Mutating a nanobody against a WYL domain-containing protein

The target is a WYL domain-containing protein from Companilactobacillus, possibly a single domain of it: MQKIQNDYEKNYHDIKFECTLTKLGVELFYKNNYPNMYLKKVNKVYYLYGGYNQEEFDYMVQYLITLGNNVKINYPQELKDAYLAELKRIIAQY

The starting nanobody, numbered sequentially along its chain, is: QVQLVESGGGLVQAGDSLRLSCAASGRNFKKARYGWFRQALGKEREFVAVIRVRKGNTYYTDSVKGRFTISRDNAKNTVYLQMNSLKPEDTAVYYCARLKFGAGDKYYLPSFYEYWGQGTQVTVSS

Predicted complex (target, then binder):
Amino acid sequence: MQKIQNDYEKNYHDIKFECTLTKLGVELFYKNNYPNMYLKKVNKVYYLYGGYNQEEFDYMVQYLITLGNNVKINYPQELKDAYLAELKRIIAQY
Amino acid sequence: QVQLVESGGGLVQAGDSLRLSCAASGRNFKKARYGWFRQALGKEREFVAVIRVRKGNTYYTDSVKGRFTISRDNAKNTVYLQMNSLKPEDTAVYYCARLKFGAGDKYYLPSFYEYWGQGTQVTVSS
Repeated sequence: MQKIQNDYEKNYHDIKFECTLTKLGVELFYKNNYPNMYLKKVNKVYYLYGGYNQEEFDYMVQYLITLGNNVKINYPQELKDAYLAELKRIIAQY
Repeated sequence: QVQLVESGGGLVQAGDSLRLSCAASGRNFKKARYGWFRQALGKEREFVAVIRVRKGNTYYTDSVKGRFTISRDNAKNTVYLQMNSLKPEDTAVYYCARLKFGAGDKYYLPSFYEYWGQGTQVTVSS
């Protein structure tokens, strides 16, 4: 029986996201994962998906940076853009 | 870093009210979630209430619903617990805590809180 979320829980994670992971990305997720992030495998492809909100946005970007080249952000576009902007800032240090 | 300081505890009679305050220092008050926990003598720390500061939505453990209200004041970086209709069973040390970012729906678990106050004693006599 699936747990029924209360109204607080339903109203907390209003932005959905999805990423494609490499096999190593899946291993990294198992080593350091967080609530409301889930894995699925569809046709031999691994996906990381779940929800977040604006308070967690910077946290989400930093978490996804830790996955390195083992993650590809599918949506939302705002998250992808922020991830790419953070990579540009990292490169600019050199 | 973040420091949390509770105040407002004391000795009261059953049926009385108390208001606890939790003054928060440090960054990101408006982005954070705060919880109240309590620990009675000889028992484990238990969840009481949580607030999402940005939007003000709240959740309560069943035994305090309708009697306790968690709230915040953004100007003072302070979280409150208004406790009405107090019962002897509410006797405990009350702790304010700040939830980790990324904790999701685990607001009821102490291990998902990264900063804790020192606690304030609430004693409710018959």

Nothing here was measured in a binding experiment, and every structure and outcome is a computed prediction.

Round 1. Problem: What does R52Y do in the binder's CDR2? Solution: The predicted effect is strongly negative. R52 forms a salt bridge with target E55, hydrogen-bonds to the backbone of target N11 and lies against target Y12 and N53. With tyrosine, the binder cannot be placed reliably. A neutral, rigid ring probably cannot replace arginine's charge and flexible reach. The starting design remains the reference.

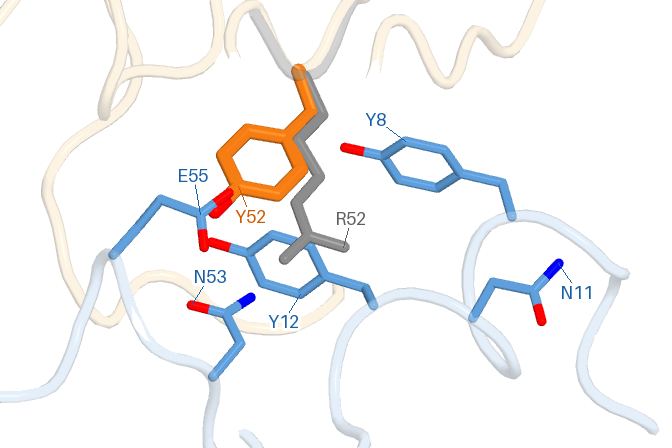
R52Y laid onto the earlier pose near target N11, Y12, N53 and E55, with the old side chain gray, the new one orange and target residues blue. Only one of the repeated predictions is pictured each time, with dashes for its possible hydrogen bonds; a bond that most other predictions lack is treated as absent in the text.

Round 2. Problem: How does the binder respond to V50R/N57R, both in CDR2? Solution: The modelled interface deteriorates badly, and both mutations are dropped. Binder V50 and N57 each rest against target Y8, whereas the variant has no dependable pose. Two long, charged side chains may crowd that ring, but this round cannot separate their effects.

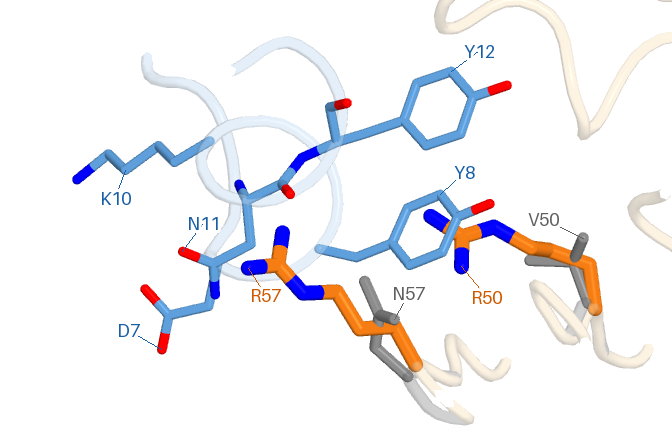
V50R/N57R laid onto the earlier pose, with target D7, Y8, K10, N11 and Y12.

Round 3. Problem: What follows from G102L in CDR3? Solution: The modelled interaction gets stronger. Glycine only grazes target Y34, P35 and E56. Leucine packs against target Y34, E56, Y59 and M60, and its backbone hydrogen-bonds to E56, so it seems to fill a largely hydrophobic patch. The pose also shifts: binder N28 gains a hydrogen bond to target Y59, and the G104 backbone gains one to target Y12. Binder R33 and R52 give up contacts with Y12, and binder D105 loses its bond to target Q5. The G102L design becomes the reference.

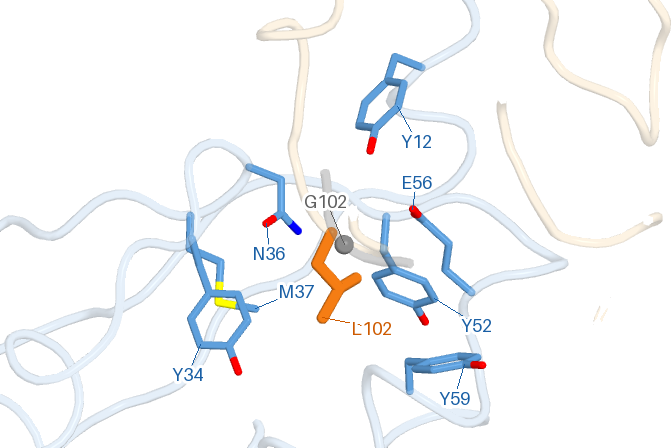
G102L with target Y34, N36, M37, E56 and Y59.

Round 4. Problem: Where does L99D/F101Y, in CDR3, take the design? Solution: The predicted effect is negative and large. In the reference, binder L99 brushes target Y8 and binder F101 leans on target Y59. The variant's placement is too uncertain to read contacts from. Aspartate may be unwelcome near an acidic target surface, or may disturb the loop's base, but the added hydroxyl could also contribute. Neither mutation is kept.

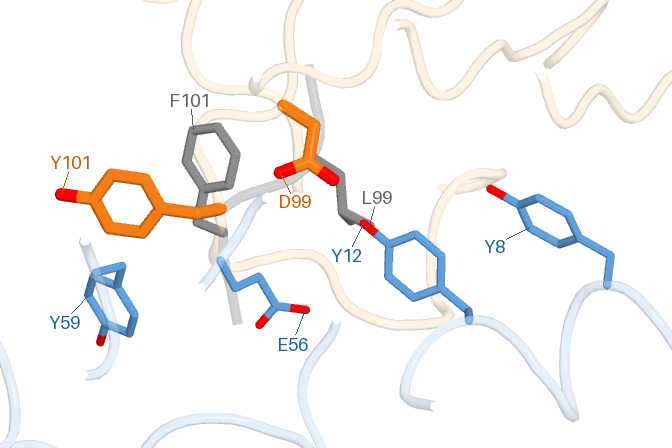
L99D/F101Y with target Y8, Y12, E56 and Y59.

Round 5. Problem: What happens with L102V in CDR3? Solution: The modelled interaction gets much weaker, so leucine stays. Its packing against target Y34, E56, Y59 and M60 gives way to an unresolved binding mode. Valine is also hydrophobic, but it is shorter and branches next to the backbone, which may limit its reach and strain the loop.

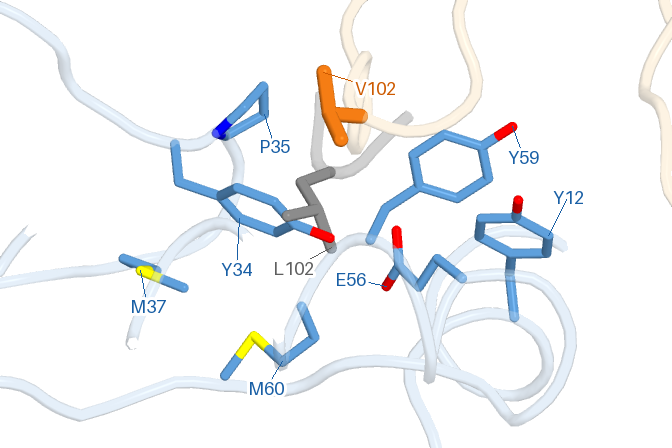
L102V with target Y34, P35, M37, E56, Y59 and M60.

Round 6. Problem: How does A103Y, at the next CDR3 position, fare? Solution: The modelled interface deteriorates sharply. Binder A103 makes only glancing contact with target Y12 and P35, and with tyrosine no trustworthy pose emerges. Light contact need not mean spare room, and the ring may be too bulky for this turn. The reference keeps alanine.

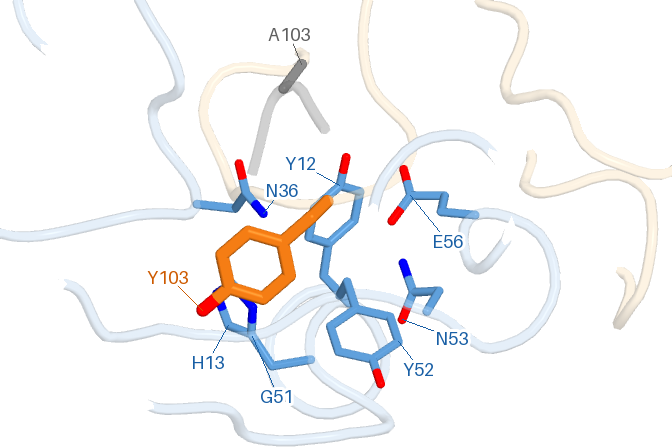
A103Y laid onto the earlier pose, with target Y12, H13, N36, Y52, N53 and E56.

Round 7. Problem: What is the effect of L102N in CDR3? Solution: It is predicted to be strongly negative. Binder L102 sits among target Y34, E56, Y59 and M60, while the asparagine variant finds no convincing placement. A polar amide probably suits those rings and the methionine poorly. Taken with valine, this suggests that both shape and hydrophobicity matter, and leucine is retained.

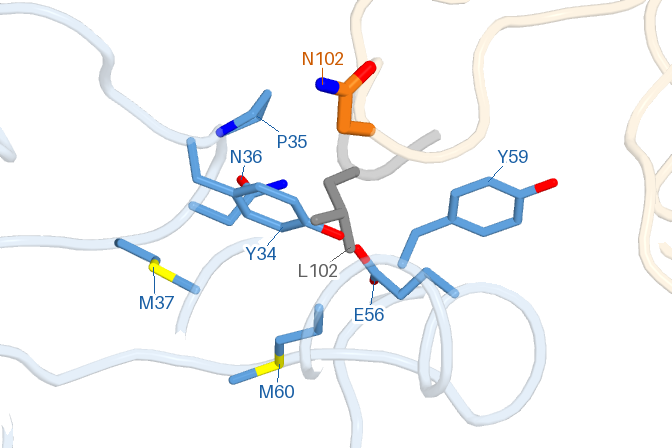
L102N with target Y34, P35, N36, E56, Y59 and M60.

Round 8. Problem: What comes of K31N/Y59H, in CDR1 and CDR2 respectively? Solution: The modelled interface improves. Binder N31 still touches target E55 but lacks the lysine's salt bridge with target D58. Binder H59 keeps the tyrosine's contact with target Y8, and also packs against and hydrogen-bonds to target N6. Binder R33 loses a hydrogen bond to Y8. The smaller polar ring may fit well beside N6, although neither mutation can be credited alone. Both join G102L in the reference.

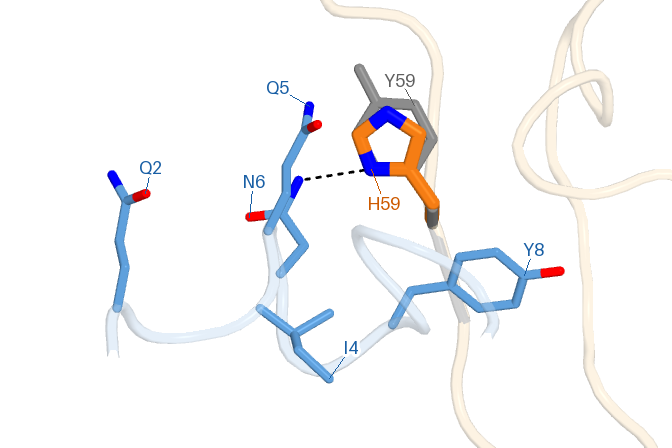
Y59H with target Q2, I4, Q5, N6 and Y8.

Round 9. Problem: Does T58N in CDR2 change anything? Solution: The predicted effect is positive. Binder T58 skims target N6, D7 and Y8, asparagine skims only Y8, and binder R33 loses a salt bridge with target E55. These contacts do not explain the gain, which might come from the loop's conformation. T58N is carried into the reference.

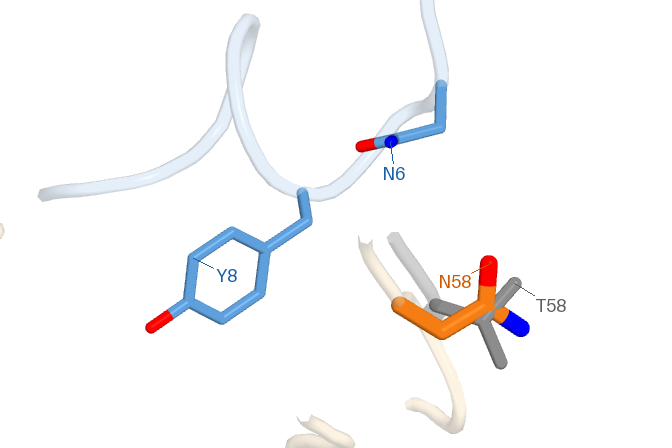
T58N with target N6 and Y8.

Round 10. Problem: What does H59Y/F101H, spanning CDR2 and CDR3, bring? Solution: The modelled interaction stays about the same. Binder residue 59, a tyrosine again, keeps target Y8 but lets go of N6. Binder H101 packs against target Y59 as phenylalanine does and adds a hydrogen bond to it. Binder R54 gains a salt bridge with target E55, while binder R33 loses one with E56. Gains and losses may cancel, and the reference stands.

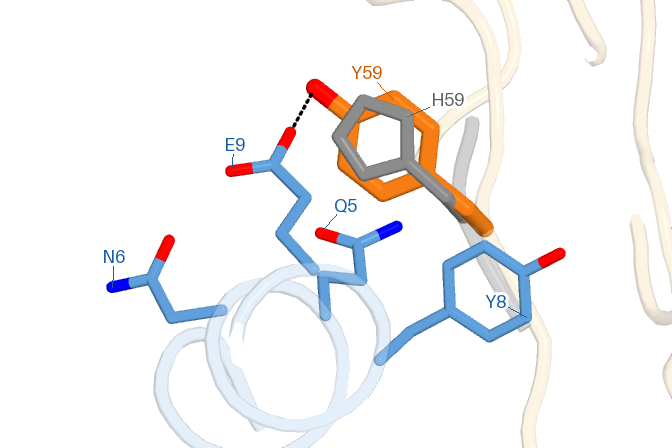
H59Y with target Q5, N6, Y8 and E9.

Round 11. Problem: How does N57R in CDR2 behave by itself? Solution: The predicted effect is roughly neutral, and it is not adopted. Binder N57 lies against target D7 and Y8. Arginine keeps Y8, hydrogen-bonds to the backbone of target Y12 and forms a salt bridge with target D14. Binder K55 loses its own bridge with D14, so one pairing seems merely to replace another. This tolerance casts suspicion on V50R in round 2, though the reference has changed since then.

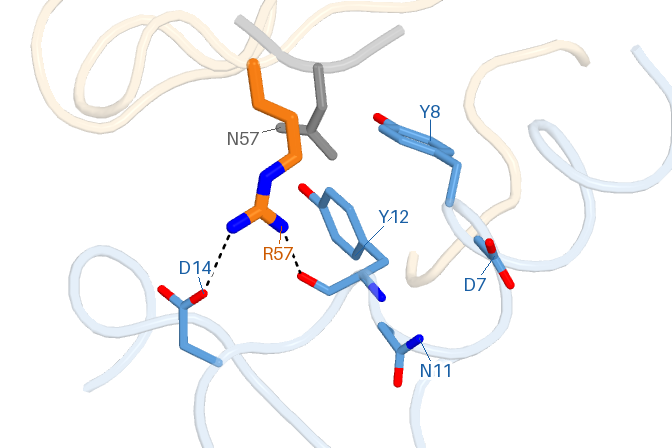
N57R with target D7, Y8, N11, Y12 and D14.

Round 12. Problem: What results from K106P in CDR3? Solution: The modelled interaction gets far weaker. Binder K106 rests on target P35, and with proline the complex has no well-defined arrangement. Proline removes the long side chain, its charge and the backbone NH, and it restricts the loop's shape. Any of these could matter. Lysine stays in the reference.

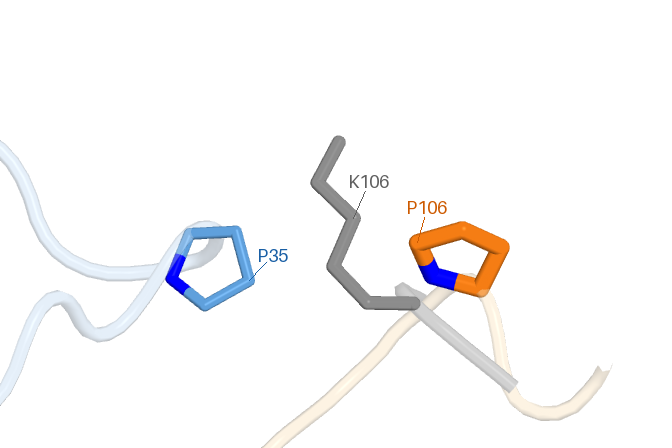
K106P with target P35.

Round 13. Problem: How does the design take R52K in CDR2? Solution: The modelled interface deteriorates severely. Binder R52 now bridges target D14 and E55 while packing against N53, but the lysine variant cannot be positioned with confidence. Charge alone appears insufficient. Since tyrosine also fares badly, the site probably needs arginine's reach and its broad guanidinium group, which can engage several partners. R52 is kept.

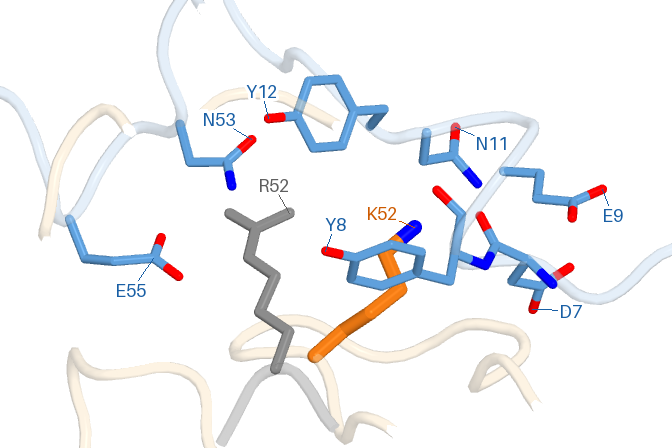
R52K laid onto the earlier pose, with target N11, Y12, N53 and E55.

Round 14. Problem: What does F112S do late in CDR3? Solution: The predicted effect is heavily negative. Phenylalanine covers target N33 and P35, whereas serine hardly reaches P35. Binder K100, F101 and L102 pick up contacts with target P35, E56 and N36 respectively. However, binder N28 loses its hydrogen bond to target Y59, and binder R52 leaves target D14 and N53. The ring may hold the wider interface in register, and it remains in the reference.

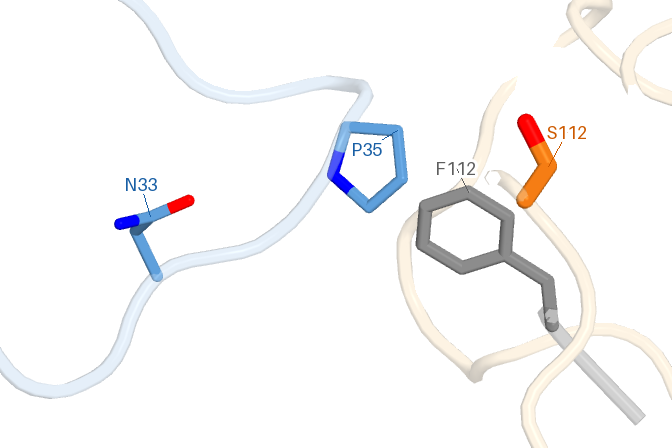
F112S with target N33 and P35.

Round 15. Problem: What is the outcome of G104E in CDR3? Solution: The modelled interaction gets substantially weaker, and glycine stays. Binder G104 lies lightly against target Y12, H13, P35 and N36. Glutamate packs against target Y8 and Y12, with a backbone hydrogen bond to Y8, but brings its negative charge close to target E56. Binder R33 and R52 find new partners, while N28 and R52 lose the same contacts as in round 14. Repulsion and added bulk probably outweigh the new packing.

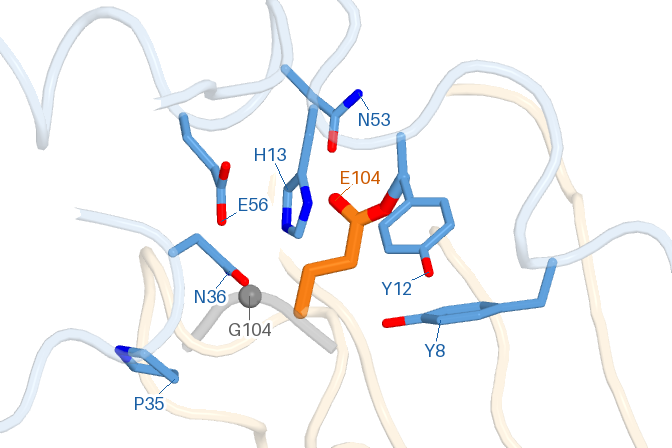
G104E with target Y8, Y12, P35, N36 and E56.

Round 16. Problem: How does N57I in CDR2 compare with the reference? Solution: The modelled interface deteriorates. Isoleucine touches target D7 and Y8 just as asparagine does, so the local contacts do not explain the decline. Binder R33 gains contacts with target N53, E55 and E56, but binder N28 loses target Y59 and binder R52 loses target D14 and N53. Given that arginine is tolerated, this position may prefer a polar side chain. Asparagine is retained.

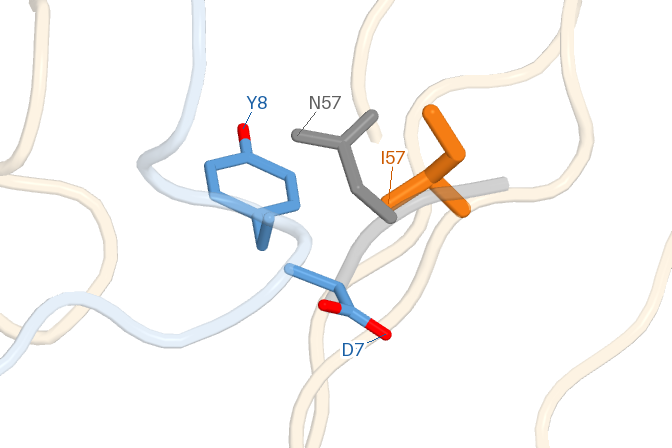
N57I with target D7 and Y8.

The best design overall is the reference from round 9, which carries K31N/T58N/Y59H/G102L. Its modelled interaction is much stronger than that of the starting design, although the predicted interface is only moderately confident.

Its sequence is: QVQLVESGGGLVQAGDSLRLSCAASGRNFKNARYGWFRQALGKEREFVAVIRVRKGNNHYTDSVKGRFTISRDNAKNTVYLQMNSLKPEDTAVYYCARLKFLAGDKYYLPSFYEYWGQGTQVTVSS

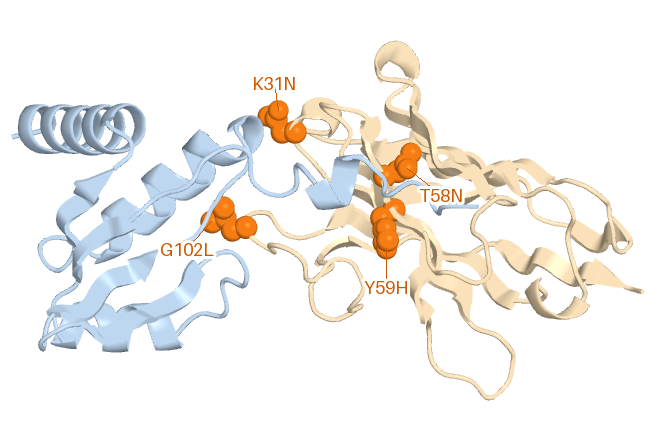
The whole final complex, with the target pale blue, the binder pale orange and side chains that differ from the start as orange spheres.

What does this target want from a binder? The predictions favor leucine at binder position 102, against target Y34, Y59 and M60, and a large ring such as F112 over target N33 and P35. They favor arginine at binder position 52, between target D14 and E55, with binder K55 and R33 also meeting acidic residues. Around target Y8, the favored design places V50, Y107, a polar residue at 57 and H59, which also reaches target N6. Binder H59 and N31 are supported only as a pair, and N58 helps for reasons the contacts leave open.

The predictions also favor keeping binder residues 103 and 104 small and retaining K106. They argue against valine or asparagine at 102, tyrosine or lysine at 52, isoleucine at 57, serine at 112, proline at 106, tyrosine at 103 and glutamate at 104, near target E56. V50R/N57R and L99D/F101Y are disfavored as pairs.